Side-chain chemistry of a minibinder against a DUF2007 protein

The site on this DUF2007 domain-containing protein from Actinomycetota poses a mixed chemical problem. Aliphatic side chains on a helix lie near acidic and basic groups, and the adjoining loops hold both polar and aromatic residues. A binder must cover nonpolar surface while compensating any polar group that it strips of water. The candidate is a helical minibinder of 78 residues. All structures and binding effects here are computed estimates that only experiments could confirm.

Target sequence: MDDLVVVETVPTAMEAGLVCGILRNVGIRCLDRPTNFSAAANDGWPSGGWREIVVNGEDADEARKVLTEQRADPRTRN

Starting binder sequence: SVENMTPEDAFNIKEGIMMGAVERVNEIAESPKQKQAYLITLLKFQRKFFKELKKAKSPKARMEVLIKLEEALKKALP

Here is the predicted structure of the unmutated complex.
């Protein structure tokens, strides 16, 4: 329950790897894992299915803050 | 050629371009802070250009998105 927490769900393995890389780079251990969602949930694109980004529960608030701050960068938009 | 680029072809090419960009970041980054900035940029491009690729309705439009991705990466990664 408090050991592992999902902090984000992403549509591709490439995005999962980049998100985990960003978190690891600031000292947050993370893994990604497949979800029940199929690749068809990406409008039929061959993305390999959605993945969950998982961190230790003690890191969840900081992980979400890091991911929110990178989205708020004016040059990132989207 | 452009006339034959299916969505699967375009996705696989995008994946190859992004894998090369990750390798380039690993080659050029000299500190965790510099690596963080590059990874955030790569995540931003992955999100933007995958979204644009899904909107492209023709093989030519898909090729144009991929060219823009490569150009953006060349500017961002020395």
């Amino acid at each position: 329950m408090d050991d592992l927490v999902v902090v984000e769900t992403v549509p591709t393995a490439m995005e999962a790897g980049l998100v985990c890389g960003i978190l690891r780079n600031v000292g947050i251990r993370c893994l990604d894992r497949p979800t029940n969602f199929s690749a068809a949930a990406n409008d039929g694109w061959p993305s390999g299915g959605w993945r969950e980004i998982v961190v230790n529960g003690e890191d969840a608030d900081e992980a979400r803050k890091v991911l929110t701050e990178q989205r708020a960068d004016p040059r990132t938009r989207n | 050629s452009v006339e034959n680029m299916t969505p699967e072809d375009a996705f696989n090419i995008k994946e190859g371009i992004m894998m090369g960009a990750v390798e380039r970041v690993n080659e050029i980054a000299e500190s965790p802070k510099q690596k963080q900035a590059y990874l955030i940029t790569l995540l931003k491009f992955q999100r933007k250009f995958f979204k644009e690729l899904k909107k492209a309705k023709s093989p030519k439009a898909r090729m144009e998105v991929l060219i823009k991705l490569e150009e953006a990466l060349k500017k961002a990664l020395p």

Each step makes several substitutions in the parent, the best binder so far, so an outcome belongs to the whole set.

Step 1. F11N replaces a helix 1 ring lying against target Trp45, Pro46 and Ser47, and R47P replaces a helix 2 arginine that forms salt bridges with target Glu8 and Glu15. Predicted affinity decreases sharply. The variant cannot be placed reliably on the target, so its contacts are unknown. Proline removes the charge and may distort the helix, while asparagine offers less packing surface.

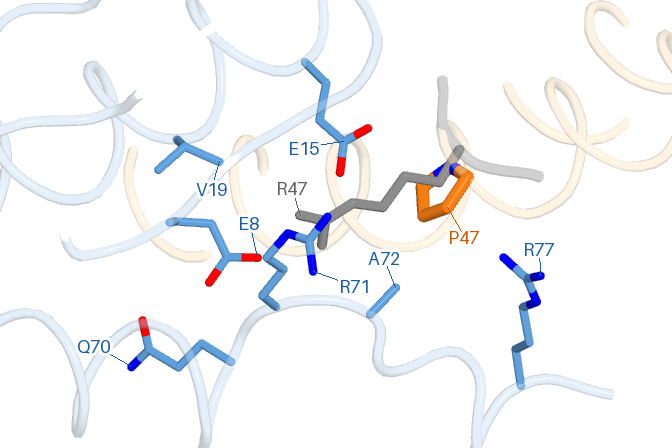
R47P near target Glu8 and Glu15, with the old side chain gray, the new one orange and target residues blue. These views use one predicted model apiece and draw its polar contacts as dashes; only those that persist from model to model count as bonds in the text.

Step 2. Q36K and K54W both alter helix 2, where Gln36 hydrogen-bonds to target Asn25 and the Ile22 backbone, and Lys54 rests on target Trp45. The result is a predicted loss. The new tryptophan still meets Trp45, but Lys36 touches only target Val26, so the missing hydrogen bonds are the likelier cause.

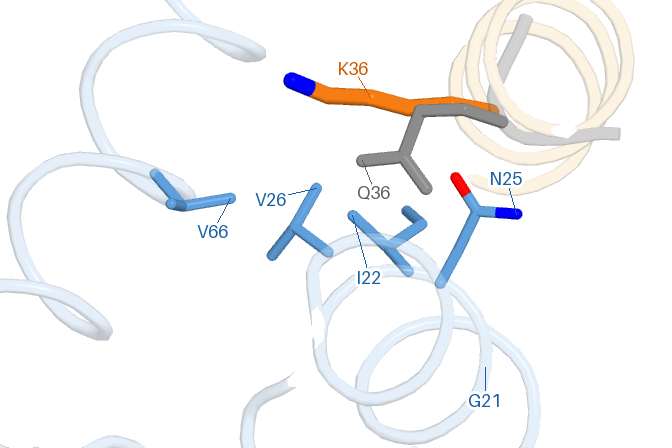
Q36K beside target Ile22, Asn25 and Val26.

Step 3. P7Q changes a helix 1 contact with target Trp45, and K44H a helix 2 contact with target Thr76. Predicted affinity is essentially unchanged, and the parent stays. Both contacts survive, and His44 adds a hydrogen bond to the target Gln70 backbone, which may merely repay the cost of displacing water.

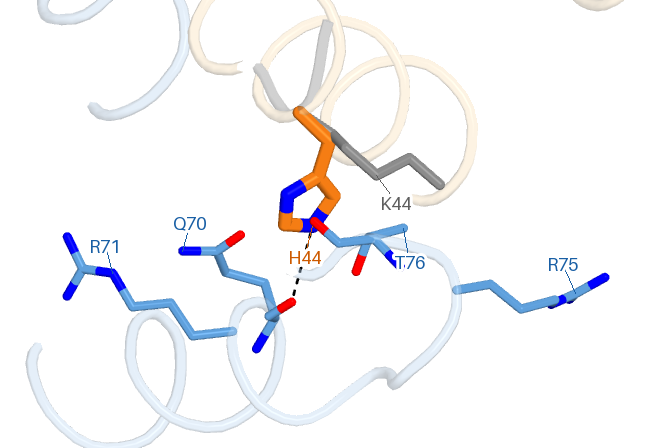
K44H with target Gln70 and Thr76.

Step 4. In helix 2, L43I changes a leucine seated on target Glu15, Leu18, Val19 and Ile22, and K48F a lysine with no lasting target contact. This variant is predicted to bind more weakly. Phe48 finds no partner, and Ile43 loses target Glu15. Branching nearer the backbone may fit this patch less well.

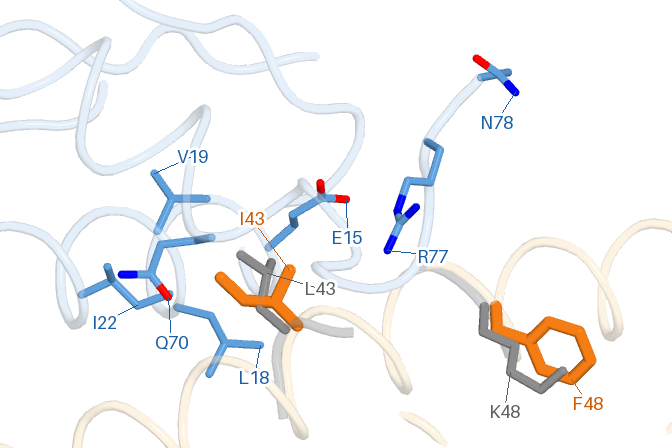
L43I and K48F, shown with target Glu15, Leu18, Val19 and Ile22.

Step 5. K44N and K54L replace the lysines lying on target Thr76 and Trp45, respectively. Predicted affinity holds level, and neither substitution is kept. Leu54 maintains the Trp45 contact, Asn44 only grazes target Gln70, and binder Gln36 loses its bond to the target Ile22 backbone. Neither lysine seems essential.

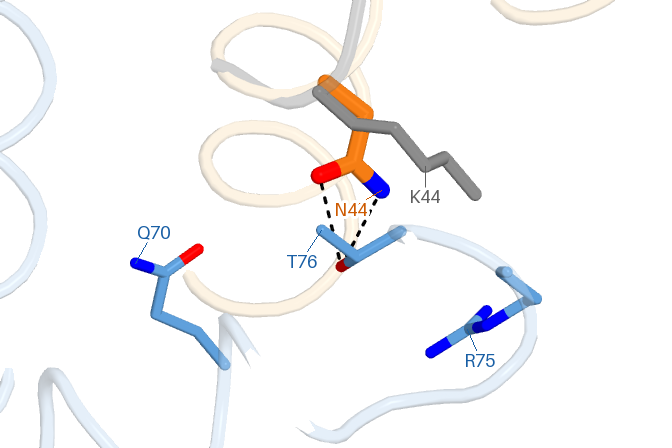
K44N near target Gln70, Arg75 and Thr76.

Step 6. E8R, F11Y and M18E alter helix 1 residues that touch, in turn, target Pro46, the Trp45 loop and Met14, while R47E reverses the charge facing target Glu8 and Glu15. A large predicted loss follows, and no dependable model of the complex emerges. Repulsion between Glu47 and those glutamates is plausible, though the other substitutions may contribute.

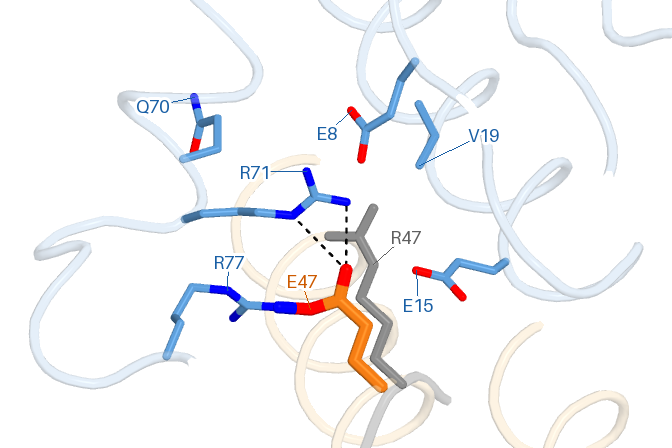
R47E with target Glu8, Glu15 and Arg71.

Step 7. E8I replaces the glutamate against target Pro46, and L39F enlarges a helix 2 leucine lying over target Gly21 and Ile22. Predicted affinity decreases. Ile8 scarcely reaches Pro46. Phe39 gains target Leu18, but binder Gln46 loses that contact and binder Gln36 loses its bond to the target backbone, suggesting that the ring crowds its neighbors.

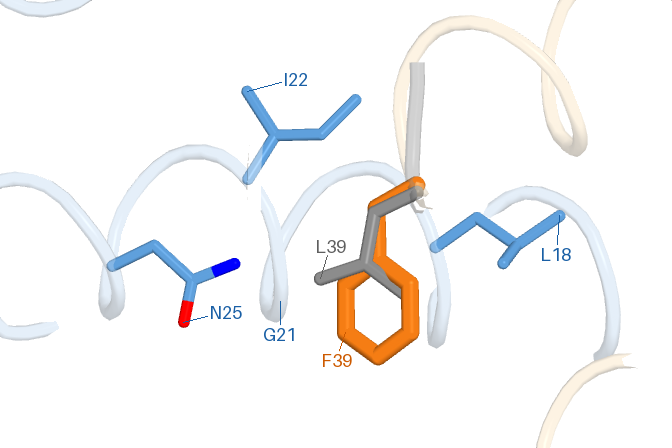
L39F beside target Leu18, Gly21 and Ile22.

Step 8. Q46H and F50N lie a turn apart on helix 2. Gln46 hydrogen-bonds to target Thr12 and touches Met14, Glu15 and Leu18, while Phe50 covers target Thr12 and Trp45. The pair brings a predicted loss. His46 reproduces the glutamine's contacts, whereas Asn50 only brushes Thr12, which points to the missing phenyl ring.

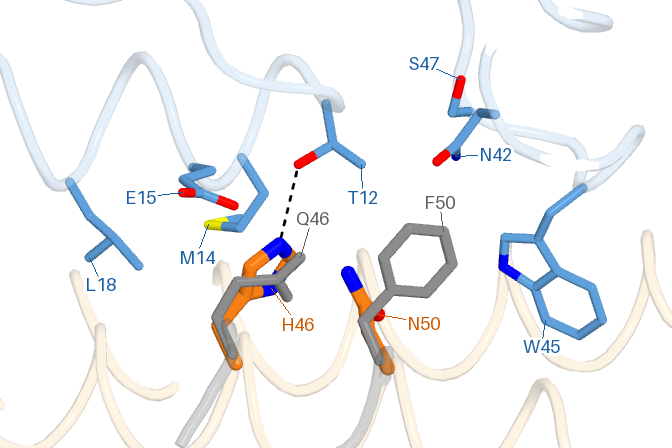
Q46H and F50N with target Thr12, Met14 and Trp45.

Step 9. F11H changes the ring against target Trp45, Pro46 and Ser47, and P32K changes a helix 2 residue whose backbone hydrogen-bonds to target Asn25. Predicted affinity increases, and this variant becomes the parent. Both positions keep their contacts, while binder Pro7 gains target Pro46 and binder Phe50 gains target Ser47. The smaller ring may let the loop settle closer, although Lys32 could also contribute.

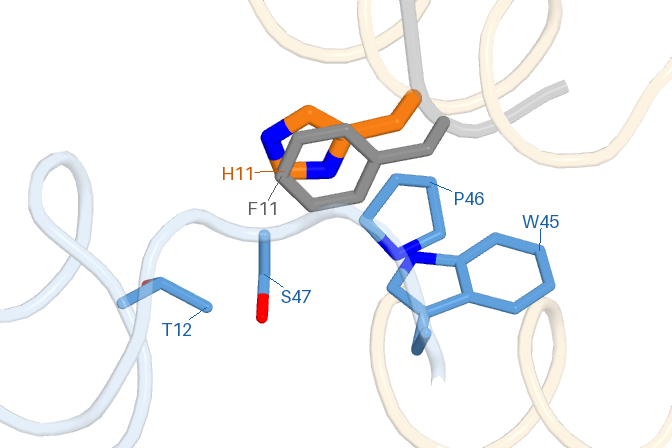
F11H beside target Trp45, Pro46 and Ser47.

Step 10. E8L, I40L, R47Q and K54Y come together. Binder Glu8 touches target Pro46, Ile40 in helix 2 meets target Ile22, Gln70 and Thr76, and Lys54 meets target Trp45. Arg47 pairs with both target glutamates and now also hydrogen-bonds to target Gln70. The variant is predicted to bind far more weakly. Gln47 hydrogen-bonds to target Glu15 but cannot form salt bridges, probably a major cost. Leu40 also loses target Thr76, and binder His11 loses target Trp45.

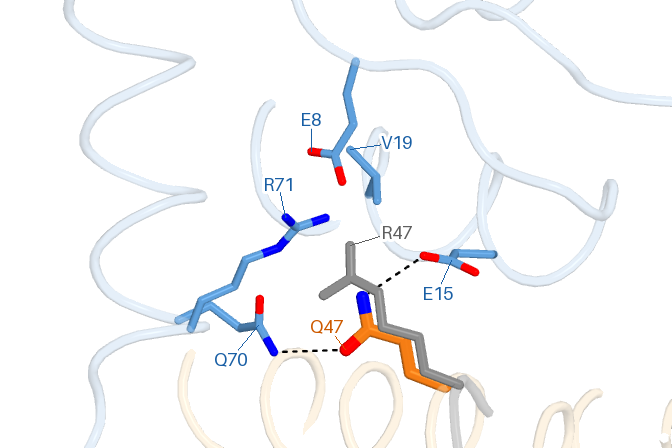
R47Q near target Glu8, Glu15 and Gln70.

Step 11. M19F replaces a helix 1 methionine on target Met14, and K44H the lysine on target Thr76. There is no appreciable predicted change, so the parent is retained. His44 hydrogen-bonds to target Gln70 and Thr76, while Phe19 hardly meets Met14. The effects may cancel, or both may be small.

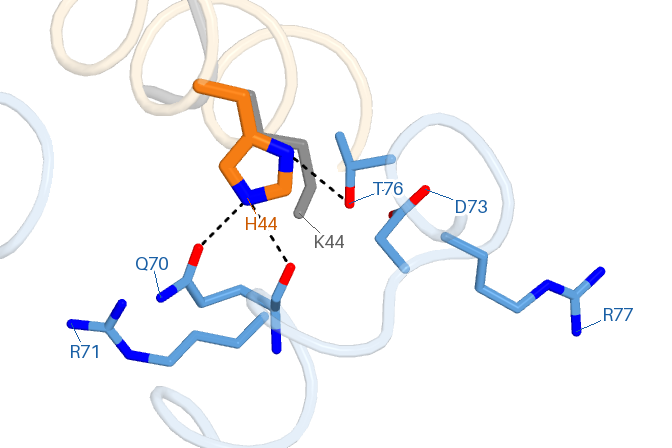
K44H among target Gln70, Asp73 and Thr76.

Step 12. M18L alters another contact with target Met14, and F50S replaces a ring surrounded by target Pro11, Thr12, Asn42, Trp45 and Ser47. Predicted affinity decreases steeply. Leu18 still touches Met14, but Ser50 has no persistent partner, and binder Pro7 and His11 lose some loop contacts. Serine is probably too small to fill this space.

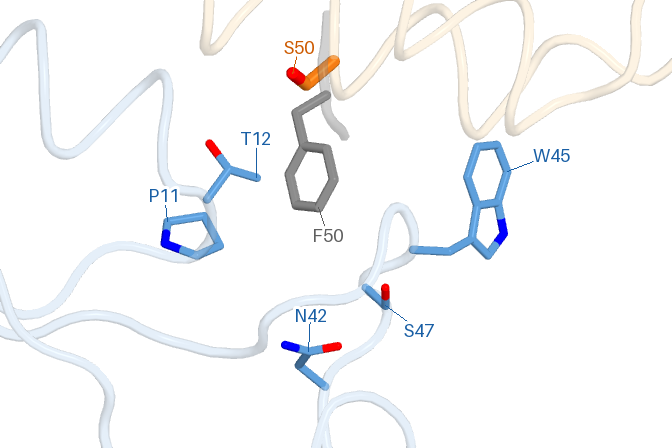
F50S with target Pro11, Thr12, Asn42, Trp45 and Ser47.

Step 13. E8K reverses the charge beside target Pro46, and L39R replaces the leucine over target Gly21 and Ile22. The predicted loss is large. Lys8 leaves the interface. Arg39 keeps the packing and hydrogen-bonds to the Gly21 backbone, but binder Lys32 loses its bond to target Asn25. Holding a charge against nonpolar surface may cost more than the new bond returns.

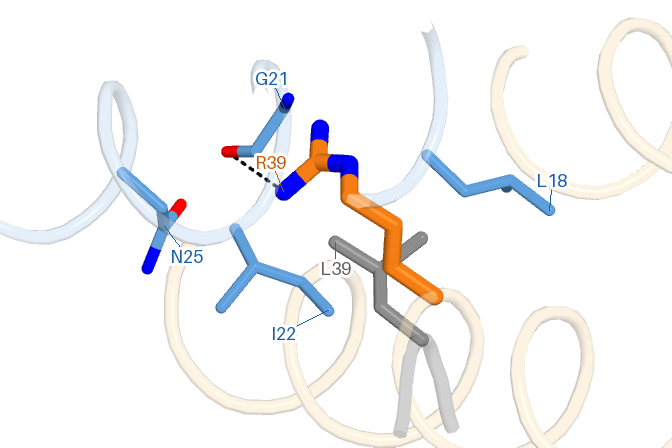
L39R near target Gly21, Ile22 and Asn25.

Step 14. F50K replaces the ring between the target's Thr12 and Trp45 loops, and L53V shortens a helix 2 contact with that tryptophan. Much weaker binding is predicted. Lys50 touches Thr12 and forms a salt bridge with target Asp43, but neither new residue holds Trp45. The ion pair appears to be a poor exchange for the nonpolar packing.

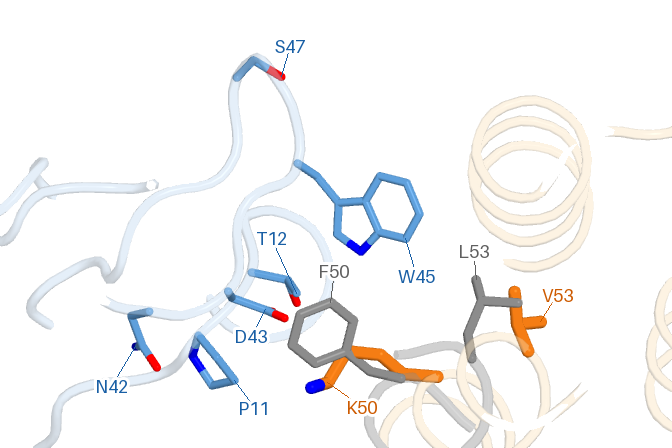
F50K and L53V with target Thr12, Asp43 and Trp45.

Step 15. E8R, K32L, L42H and K44R change residues that contact target Pro46, Asn25, Leu18 and Thr76, respectively. Predicted affinity decreases greatly. The bound arrangement is too uncertain for contacts to explain why, although a polar histidine on helix 2 may suit Leu18 poorly.

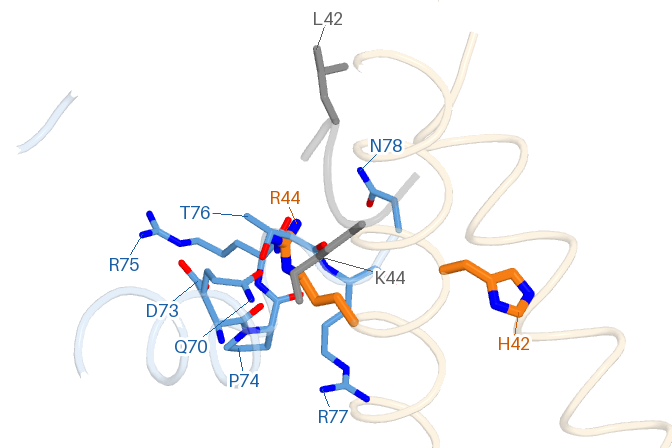
K44R and L42H laid onto the parent's pose, with target Gln70, Arg75 and Thr76.

Step 16. V2I changes a loop residue without a regular target partner, H11M the ring on the target's Trp45 loop, M19S a contact with target Met14, and Q46Y the glutamine bonded to target Thr12. Together they give a predicted loss. Tyr46 preserves that bond, but Ser19 barely reaches Met14, Met11 loses target Ser47, and binder Phe50 loses target Trp45 and Ser47. Looser packing around the loop is a reasonable explanation.

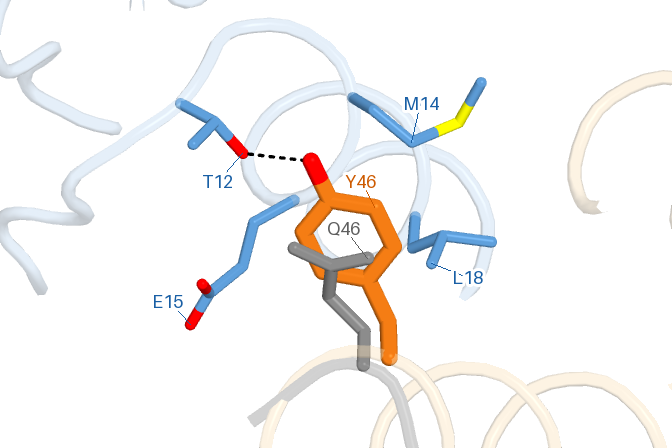
Q46Y beside target Thr12, Met14, Glu15 and Leu18.

Step 17. A37S and K44H in helix 2 accompany R62W and I67E in helix 3. Lys44 lies on target Thr76, Arg62 just skims target Trp45, and Ala37 and Ile67 have no stable target contact. The variant is predicted to bind more tightly and becomes the parent. Ser37 hydrogen-bonds to target Arg75, His44 stays on Thr76, and Glu67 remains unengaged. Trp62 and binder Ala10 now pack against Trp45, to which binder His11 adds a hydrogen bond. Since K44H appeared earlier in neutral steps, fuller enclosure of Trp45 and the serine's bond are the likelier contributors.

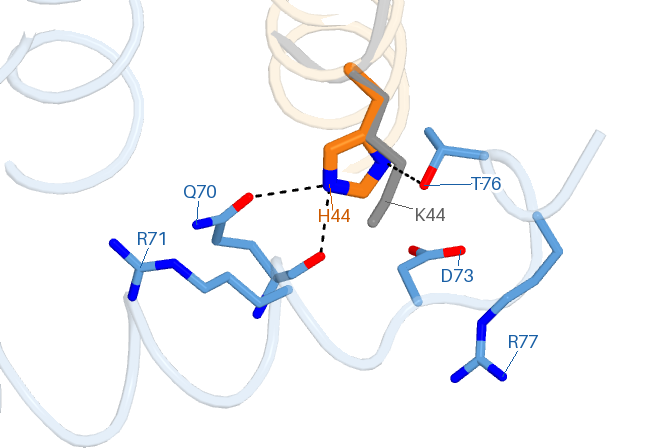
K44H near target Gln70, Asp73 and Thr76.

Step 18. H11N replaces the histidine bonded to target Trp45, while M18I, K35Y and K54E alter contacts with target Met14, with Asn25, and with Asn42 and Trp45, respectively. A large predicted loss results, and the parent stands. No trustworthy bound structure is obtained. Removing the ring at position 11 and placing an acid near the loop carrying target Asp43 are both possible causes.

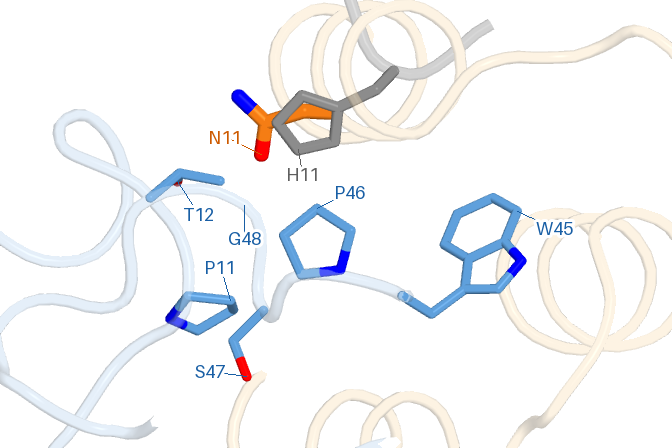
H11N with target Trp45, Pro46 and Ser47.

The best design overall is that of step 17. It carries F11H and P32K from step 9, plus A37S, K44H, R62W and I67E, and is predicted to bind far more tightly than the starting binder, with a confidently modelled interface.

Final binder sequence: SVENMTPEDAHNIKEGIMMGAVERVNEIAESKKQKQSYLITLLHFQRKFFKELKKAKSPKAWMEVLEKLEEALKKALP

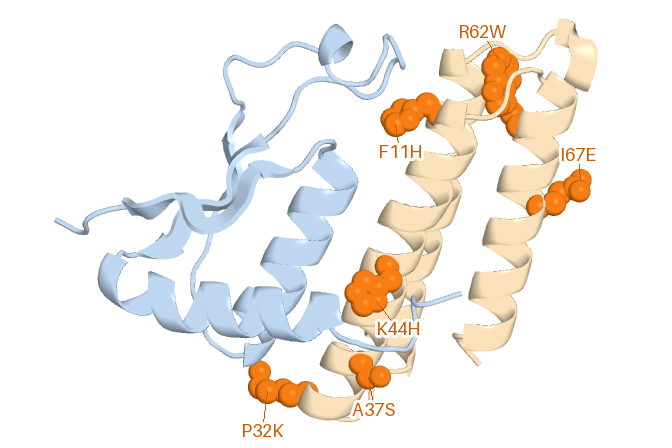
The final complex, with the target pale blue, the binder pale orange and side chains that differ from the start as orange spheres.

The predictions favor a binder that surrounds target Trp45 and its loop. In the best design, Phe50 supplies a broad nonpolar ring, His11 a smaller ring able to hydrogen-bond, and Pro7, Ala10, Leu53 and Trp62 further cover. Along binder helix 2, they favor leucines at 39, 42 and 43 against the target patch around Leu18 and Ile22, and arginine at 47 opposite target Glu8 and Glu15. Neutral polar side chains complete the interface: Gln36 bonds to target Asn25 and the Ile22 backbone, Gln46 to target Thr12, and Ser37 and Thr41 to target Arg75. Binder position 44 appears more tolerant.

Because no substitution is tested alone, the cautions are inferences. The predictions disfavor removing the positive charge at binder position 47, putting a small polar or charged residue at 50, a bulky or charged one at 39, or asparagine at 11. Every variant that replaces binder Glu8 also shows a predicted loss. Overall, they favor new polar contacts that are added while the existing packing is preserved.